# Side-chain edits in a nanobody directed at an MmcQ/YjbR family protein

The target is an MmcQ/YjbR family DNA-binding protein from Pseudonocardia.

Target sequence: MAVIEDVRPLGAGLERSYQVYVRGRLKFRVKQIVYVAFSLDESVMGFAFPKEERAALVASEPHKFQMPSASDMRFNWVHADLAALDPTEARELVVDAWRMVVPKKLCRAYNLTHPNGPG

Starting nanobody, numbered sequentially along the chain: QVQLVETGGGLVQAGGSLRLSCAASGSIFSINFMGWFRQAPGKEREFVATIIWSSGSTYYADSVKGRFTISRDNGKNMVYLQMHSLKPEDTAIYYCAARRRGRRLFSPPEAYWGQGTQVTVSS

Predicted complex (target, then binder):
């Protein structure tokens, strides 16, 4: 069972990543791009994910993942219920979302220093 | 590597039934998901049904709930899709897919795909 504290350190620790609060909701950004966002009660994590793949993800694990709101359907975005994830899975989702918003060279550098993933 | 071979497709009249089979071979311990997708001409590939290897839990697309049943035979590394009450809109190439352990995409190299089997439902 994951909680926001299992992933919060990644929002500031990943290269070029920083945290902001918008209307009380925590978001992780690179430049102007939000790649992770949390619901106000911190139970739901939205994260960058290829929109062409998300319907299959949600359908295959509907207890973990949900489609985004109608207004977000045009973006590479999907929701997860944090309580349905384990902490390792939640961290992997955050790092994968970050990989979508940084240059490939940073992804390679991260992989060299984290051969077993984010832990 | 995992190889997937689908069988059981064919022509059937509306209201009829078919059973699709998917045989998996190779490094099968490396997968955590097996399931069925379909693609009709001119449309995007869509999810049909899945079975989670460890738990046996099954999930279905809304369009097939109550009509299709996914099952497995772990001793033979087989996954089946029993289709009942077939409709013309079920006409598609049906693909078996297996997602690698720890992965979330259904695109190579994160997932393996069979060649597909044609299902045609006439009115």
């Amino acid at each position: 069972m994951a909680v926001i504290e299992d992933v919060r350190p990644l929002g500031a620790g990943l290269e070029r990543s920083y945290q902001v609060y918008v209307r009380g909701r925590l978001k992780f950004r690179v430049k102007q791009i939000v790649y992770v966002a949390f619901s106000l009660d911190e139970s739901v994590m939205g994260f960058a994910f290829p929109k062409e793949e998300r319907a299959a993800l949600v359908a295959s694990e509907p207890h973990k993942f949900q489609m985004p709101s109608a207004s977000d359907m045009r973006f590479n975005w999907v929701h997860a219920d944090l309580a349905a994830l384990d902490p390792t899975e939640a961290r992997e989702l955050v790092v994968d979302a970050w990989r979508m918003v940084v240059p490939k060279k940073l992804c390679r550098a991260y992989n060299l220093t984290h051969p077993n993933g984010p832990g | 590597q995992v190889q997937l071979v689908e069988t059981g497709g064919g022509l059937v009249q509306a209201g009829g039934s078919l059973r699709l089979s998917c045989a998996a071979s190779g490094s099968i311990f490396s997968i955590n998901f097996m399931g069925w997708f379909r693609q009709a001409p001119g449309k995007e590939r869509e999810f049909v049904a899945t079975i989670i290897w460890s738990s046996g839990s099954t999930y279905y697309a809304d369009s097939v709930k109550g009509r299709f049943t996914i099952s497995r035979d772990n001793g033979k590394n087989m996954v089946y899709l029993q289709m009942h009450s077939l409709k013309p809109e079920d006409t598609a190439i049906y693909y078996c897919a297996a997602r690698r352990r720890g992965r979330r995409l259904f695109s190579p190299p994160e997932a393996y795909w069979g060649q597909g089997t044609q299902v045609t439902v006439s009115s």

All structures and outcomes here are computed predictions, with no experimental check.

## Phe106→Trp

With Phe106→Trp in CDR3, the binder is predicted to bind the target far more avidly than the starting design. Phenylalanine rests against target Ala56 while its backbone hydrogen-bonds to target Glu53. Tryptophan keeps both contacts and also reaches target Ser60, packing against it and forming a hydrogen bond. The larger indole ring, with its NH donor, plausibly suits these small helical residues.

Nearby, binder Phe33 shifts from target Ser60 to Glu61, and binder Arg99 loses its hydrogen bond to Ser60. Binder Phe47 and Tyr59 gain contact with target Ser60 and His63, respectively. This candidate becomes the parent sequence, the best design so far and the basis for further edits.

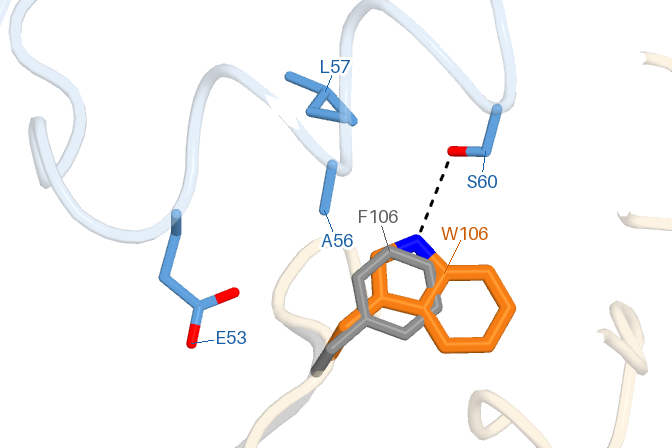
Phe106→Trp beside target Glu53, Ala56 and Ser60, with the old side chain gray, the new one orange and target residues blue. Only one of the repeated predictions is pictured each time, with dashes for its possible hydrogen bonds; the text goes by what most predictions agree on, which may be fewer bonds.

## Ile31→Val, Arg104→Lys and Leu105→Gln

Together, Ile31→Val, Arg104→Lys and Leu105→Gln greatly reduce predicted target engagement relative to the parent sequence. Ile31, in CDR1, has no stable target contact. In CDR3, Arg104 lies against target Phe49, Leu57 and Leu93 and forms salt bridges with Glu89 and Glu92, while Leu105 covers target Phe49, Pro50 and Glu53. The candidate cannot be placed reliably on the target, and the loss cannot be assigned to any one edit. The set is dropped.

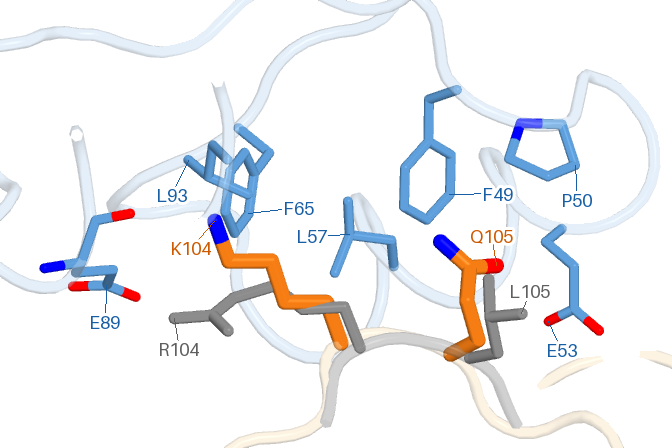
Arg104→Lys and Leu105→Gln overlaid on the parent's pose, near target Phe49, Pro50, Glu53 and Glu89.

## Arg104→Val

The computed change in binding for Arg104→Val is a large decrease. Valine still touches target Phe49, Leu57 and Leu93, but the salt bridges to Glu89 and Glu92 disappear. This suggests that hydrophobic contact alone is insufficient, and that the site favours a long side chain ending in a positive charge. The parent sequence keeps arginine.

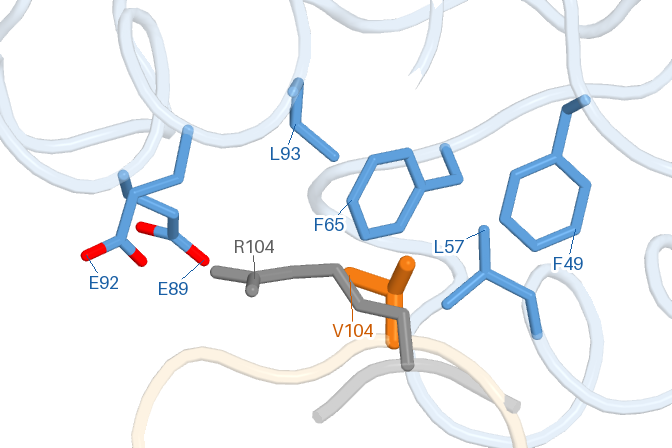
Arg104→Val among target Phe49, Leu57, Glu89, Glu92 and Leu93.

## Arg99→Thr

Under the Arg99→Thr edit in CDR3, interaction with the target is expected to be strongly disfavoured. Binder Arg99 forms a salt bridge with target Glu61, which a short, neutral threonine cannot reproduce. Losing that pairing is a likely cause, although the modelled complex is too uncertain to show it. The edit is discarded.

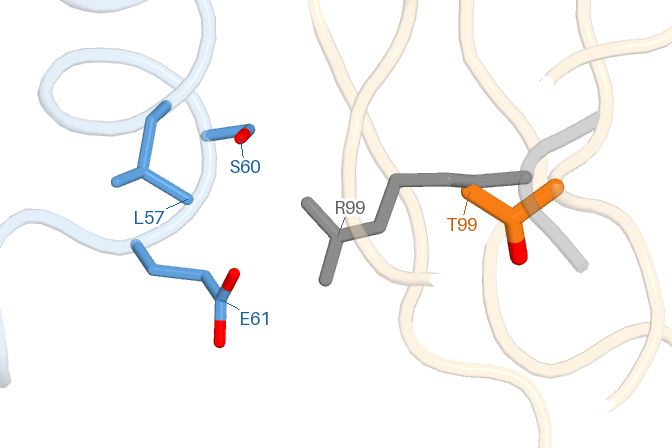
Arg99→Thr overlaid on the parent's pose, near target Leu57, Ser60 and Glu61.

## Ser107→Thr

With Ser107→Thr in CDR3, the binder is predicted to bind less avidly. Serine hydrogen-bonds to target Glu53; threonine preserves that bond and adds packing against the same residue. The contacts therefore do not explain the decline, though the branched side chain may fit the loop less comfortably. Serine stays.

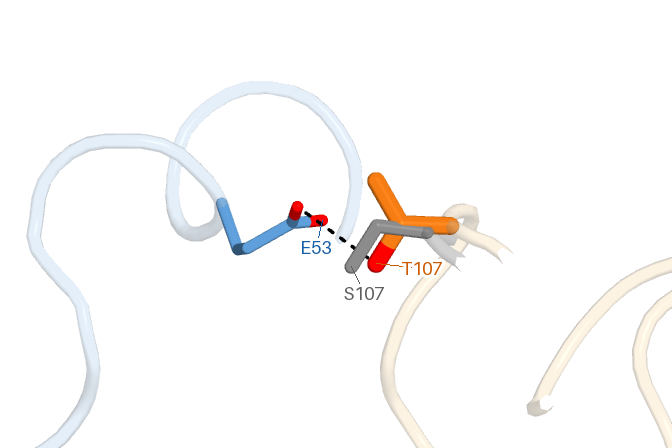
Ser107→Thr beside target Glu53.

## Phe33→Asp, Ile52→Thr and Arg104→Lys

The combination of Phe33→Asp, Ile52→Thr and Arg104→Lys improves predicted target engagement relative to the parent sequence. In CDR1, Asp33 gives up phenylalanine's contact with target Glu61, while position 52 in CDR2 has no persistent contact before or after. Lys104 retains arginine's packing against target Phe49, Leu57 and Leu93 and extends it to Phe65 and Glu89. It keeps the salt bridge to target Glu89 and exchanges Glu92 for Glu61, although it comes close to the like charge of target Lys64. Binder Arg103 also gains a salt bridge to target Asp96.

Lysine's slender chain may suit this hydrophobic patch and its acidic rim, but no edit is isolated here, so the gain belongs to the set. All three enter the parent sequence.

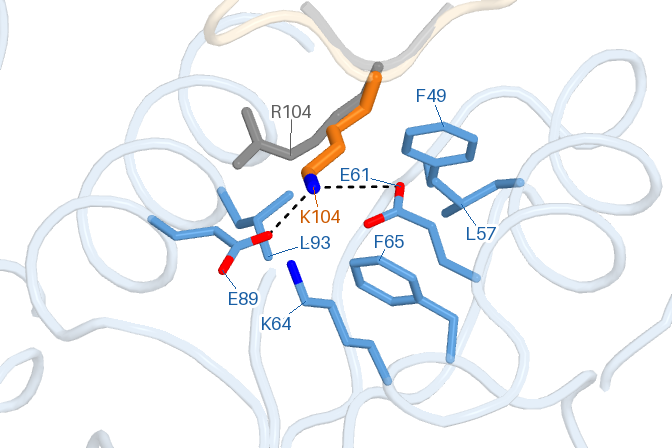
Arg104→Lys among target Phe49, Leu57, Glu61, Lys64, Phe65, Glu89 and Leu93.

## Thr50→Ile, Arg103→Lys and Ser107→Phe

For Thr50→Ile, Arg103→Lys and Ser107→Phe, computed binding falls sharply. In the parent sequence, Thr50 in CDR2 touches target Ser60, Arg103 in CDR3 pairs with target Asp96, and Ser107 hydrogen-bonds to target Glu53. Replacing serine's hydroxyl with a bulky ring is one plausible cause, but no dependable binding arrangement emerges and the other edits may contribute. None is retained.

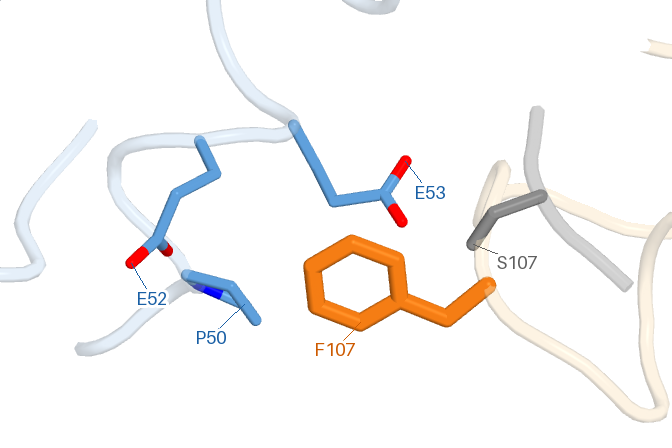
Ser107→Phe near target Pro50, Glu52 and Glu53.

## Lys104→Thr

Under the Lys104→Thr edit, the modelled interaction is heavily disfavoured. Lysine stretches across the target's hydrophobic patch to reach Glu61 and Glu89, whereas threonine has neither the length nor the charge. The candidate's placement is uncertain, but the result agrees with the earlier valine edit in suggesting that a long, cationic residue matters here. Lysine remains.

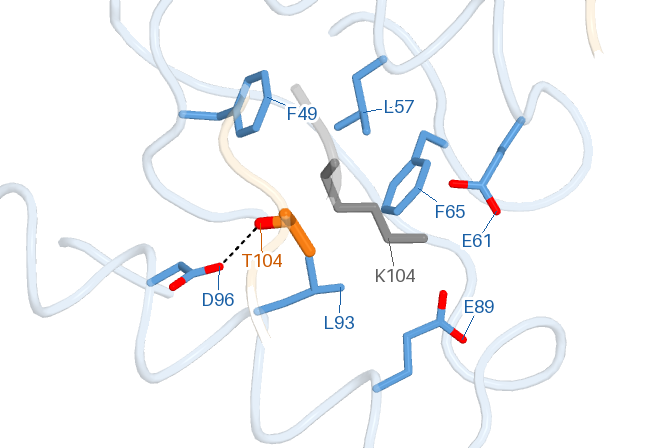
Lys104→Thr among target Phe49, Leu57, Glu61, Glu89 and Leu93.

## Tyr59→Leu, Arg99→Ile and Lys104→Arg

With Tyr59→Leu, Arg99→Ile and Lys104→Arg, the binder is expected to bind far less avidly. Tyr59, in CDR2, lies along target Ser60, Pro62 and His63 and hydrogen-bonds to His63. Leucine's side chain cannot make that bond, nor can isoleucine replace the salt bridge from binder Arg99 to target Glu61. Arginine is accommodated at 104 in earlier designs, making the other edits likelier causes, though there is no reliable structure to confirm this. The parent sequence stands.

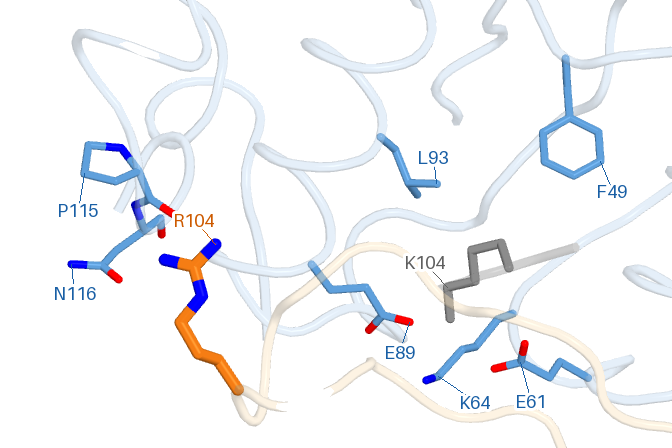
Lys104→Arg overlaid on the parent's pose, near target Phe49, Glu61, Lys64 and Glu89.

## Tyr59→Phe, Arg99→Phe and Leu105→Phe

The predicted effect of Tyr59→Phe, Arg99→Phe and Leu105→Phe is much poorer target engagement. The edits remove the hydroxyl beside target His63 and the charge facing target Glu61, and enlarge the residue against target Phe49, Pro50 and Glu53. Any of these could be costly, and the new contacts cannot be determined with confidence. The candidate is set aside.

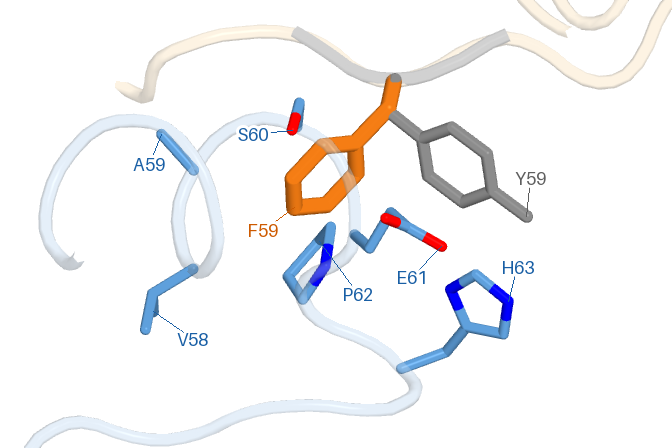
Tyr59→Phe overlaid on the parent's pose, beside target Ser60, Pro62 and His63.

## Arg99→Tyr

The computed change in binding for Arg99→Tyr is a steep decrease. Tyrosine is large and can donate a hydrogen bond, but cannot form arginine's salt bridge with target Glu61, and the candidate has no well-defined position on the target. Taken with the threonine result, this suggests that polarity does not substitute for charge. Arginine is kept.

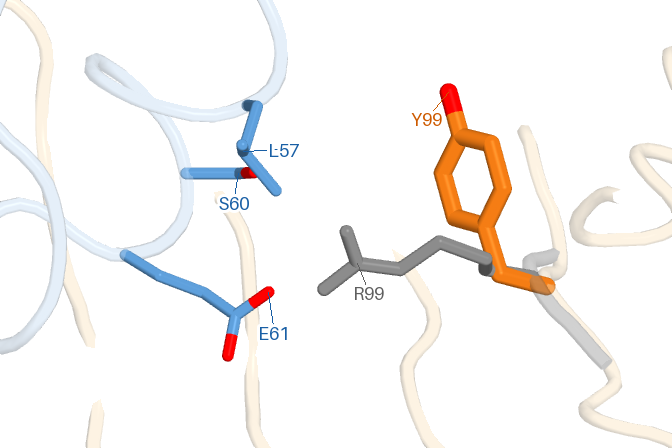
Arg99→Tyr overlaid on the parent's pose, near target Leu57, Ser60 and Glu61.

## Ser107→Asn

Under the Ser107→Asn edit, interaction with the target is predicted to be strongly disfavoured. Asparagine can donate hydrogen bonds, but its longer amide may not fit where serine meets target Glu53. The complex is too uncertain to verify this, although a tight space would also account for the threonine result. The edit is not adopted.

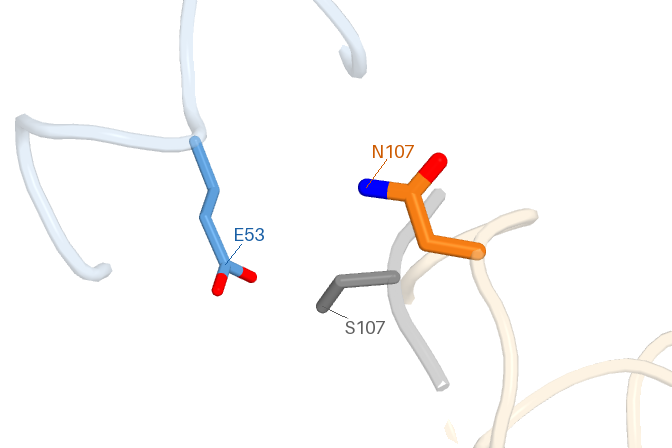
Ser107→Asn beside target Glu53.

## Arg99→His, Lys104→Leu and Trp106→Tyr

With Arg99→His, Lys104→Leu and Trp106→Tyr, the binder is predicted to hold the target much more weakly. Mostly neutral histidine and nonpolar leucine replace the charges that pair with target Glu61 and Glu89, while tyrosine alters the ring lying on target Ala56 and Ser60. Lost charge complementarity would fit the earlier single edits, but no trustworthy pose supports that reading. The parent sequence is unchanged.

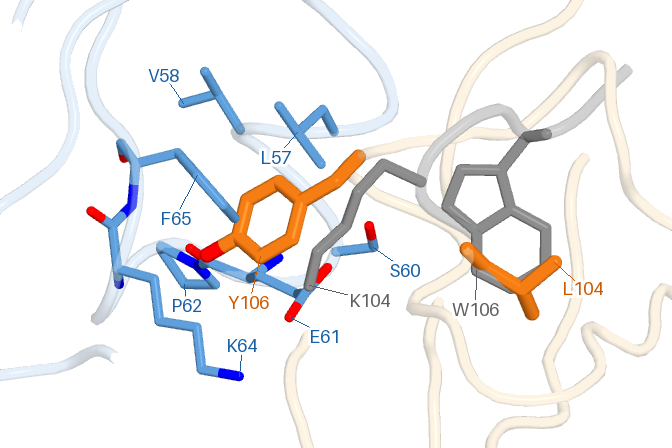
Lys104→Leu and Trp106→Tyr overlaid on the parent's pose, near target Leu57, Ser60, Glu61 and Phe65.

## Trp106→Arg

Trp106→Arg greatly reduces modelled target engagement relative to the parent sequence. Tryptophan offers a broad, rigid face to target Ala56 and Ser60 and hydrogen-bonds to the latter. Arginine is also a donor, but its flexible, charged chain probably covers this surface poorly; its own contacts remain unresolved. Tryptophan is retained.

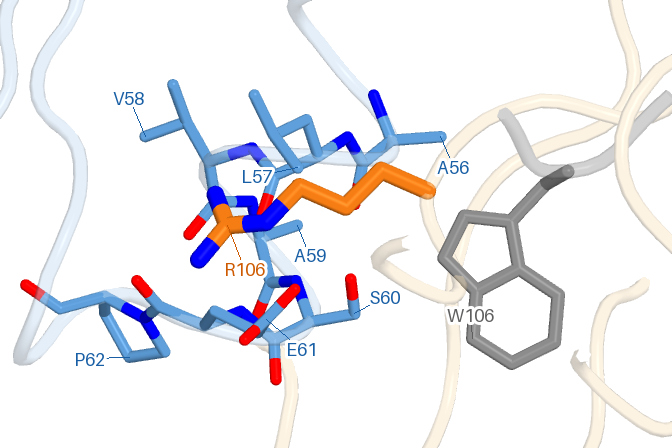
Trp106→Arg overlaid on the parent's pose, near target Ala56, Ser60 and Glu61.

## Arg103→Asp, Trp106→Asn and Ser107→Lys

For Arg103→Asp, Trp106→Asn and Ser107→Lys, the predicted change in binding is a large decrease. The edits reverse the charge facing target Asp96, remove the ring covering target Ala56 and Ser60, and put a long chain where serine meets target Glu53. Repulsion, lost packing and crowding are all possible, but the candidate cannot be positioned confidently and the effects cannot be separated. All three edits are dropped.

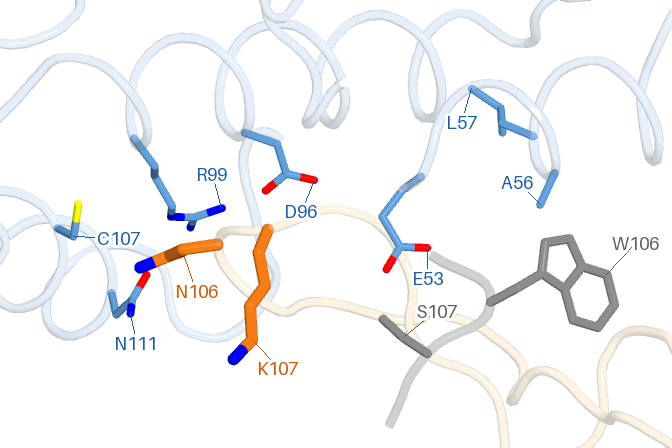
Trp106→Asn and Ser107→Lys with target Glu53, Ala56, Leu57 and Asp96.

## Tyr59→Arg

Under the Tyr59→Arg edit, interaction with the target is expected to be far less favourable. Arginine still touches and hydrogen-bonds to target His63, but loses tyrosine's packing against Ser60 and Pro62. Binder Thr50 also loses contact with target Ser60. Aromatic rings often sit well against proline, so the ring's fit along this loop appears to matter beyond the hydrogen bond. Tyrosine stays.

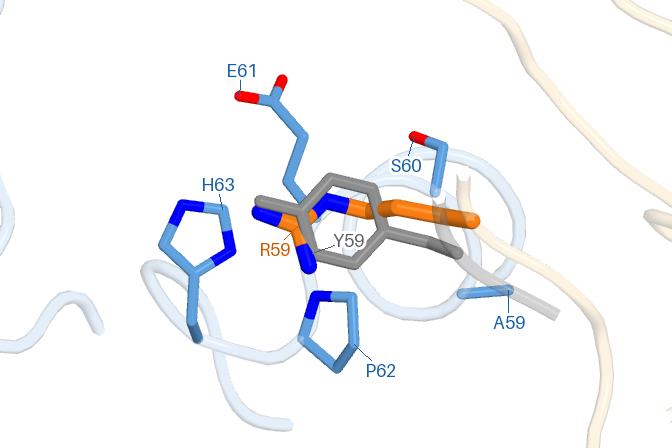
Tyr59→Arg beside target Ser60, Pro62 and His63.

## Leu105→Gly

With Leu105→Gly, the binder is predicted to bind far less avidly. Glycine removes the side chain that covers target Phe49, Pro50 and Glu53, and allows the CDR3 backbone more freedom. Either change could explain why no convincing complex emerges. The edit is discarded.

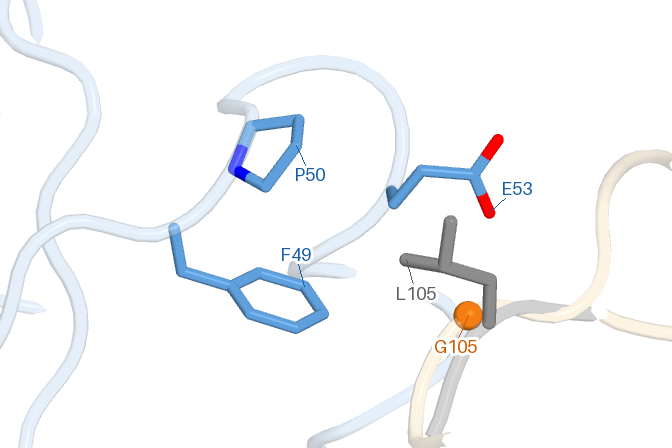
Leu105→Gly beside target Phe49, Pro50 and Glu53.

## Leu105→Gln

Leu105→Gln improves predicted target engagement relative to the parent sequence and is carried forward. Glutamine touches target Phe49, Pro50 and Glu53 just as leucine does, so the contacts alone do not explain the gain. It may preserve the packing that glycine cannot supply while offering a more polar end near the glutamate.

Gln105 and Lys104 also occur in the much poorer candidate containing Ile31→Val, which lacks Asp33 and Thr52. The contrast suggests that Val31 is harmful, that these edits depend on their background, or both.

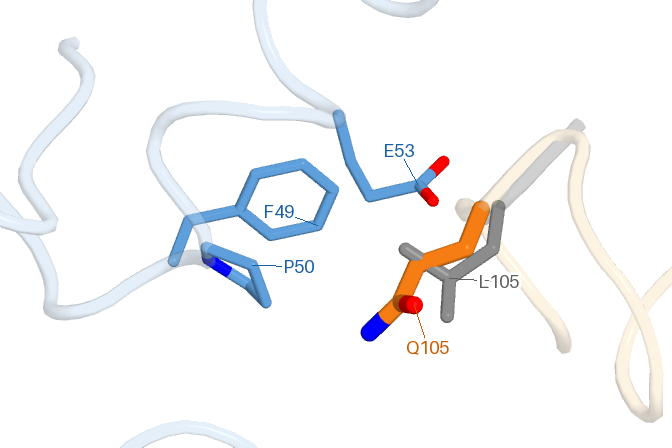
Leu105→Gln beside target Phe49, Pro50 and Glu53.

## The resulting design and the target's preferences

The best design overall carries Phe33→Asp, Ile52→Thr, Arg104→Lys, Leu105→Gln and Phe106→Trp. It is predicted to bind far better than the starting nanobody, and its interface is modelled with confidence.

Final sequence: QVQLVETGGGLVQAGGSLRLSCAASGSIFSINDMGWFRQAPGKEREFVATITWSSGSTYYADSVKGRFTISRDNGKNMVYLQMHSLKPEDTAIYYCAARRRGRKQWSPPEAYWGQGTQVTVSS

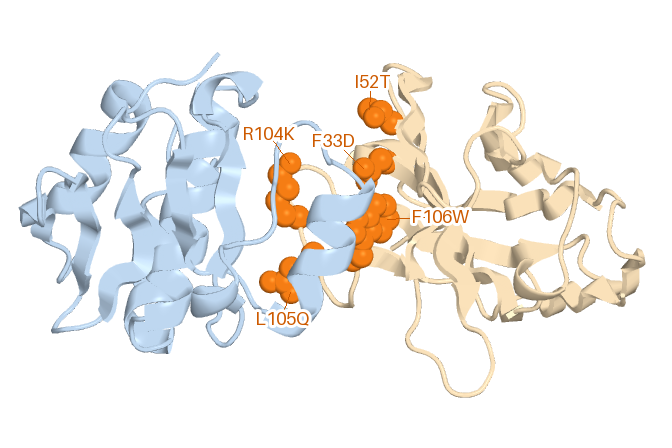
The whole final complex, with the target pale blue, the binder pale orange and side chains that differ from the start as orange spheres.

The predictions favour a CDR3 that brings positive charges to particular acidic residues of the target. Binder Arg99 pairs with target Glu61. Position 104 needs a long, cationic side chain, lysine in the best design, that crosses target Phe49, Leu57, Phe65 and Leu93 and pairs with Glu61 and Glu89. Binder Arg103 meets target Asp96 despite the target's own Arg99 nearby, although its contribution is never tested alone.

Around these charges, the predictions favour close fit: glutamine at 105 against target Phe49, Pro50 and Glu53, tryptophan at 106 over target Ala56 and Ser60, and a small serine at 107 bonded to target Glu53. Outside CDR3, Tyr59 supplies a ring and a hydrogen bond at the target's Pro62–His63 loop, while binder Phe37, Phe47 and Thr50 lie against the target helix bearing Ala56, Ala59 and Ser60.

The changes to avoid, on these predictions, are neutral residues at binder positions 99 and 104, removal of the side chain at 105, and enlargement of Ser107. Nor does the acidic surface welcome positive charge everywhere: arginine in place of the aromatic residue at either 59 or 106 is predicted to weaken binding greatly.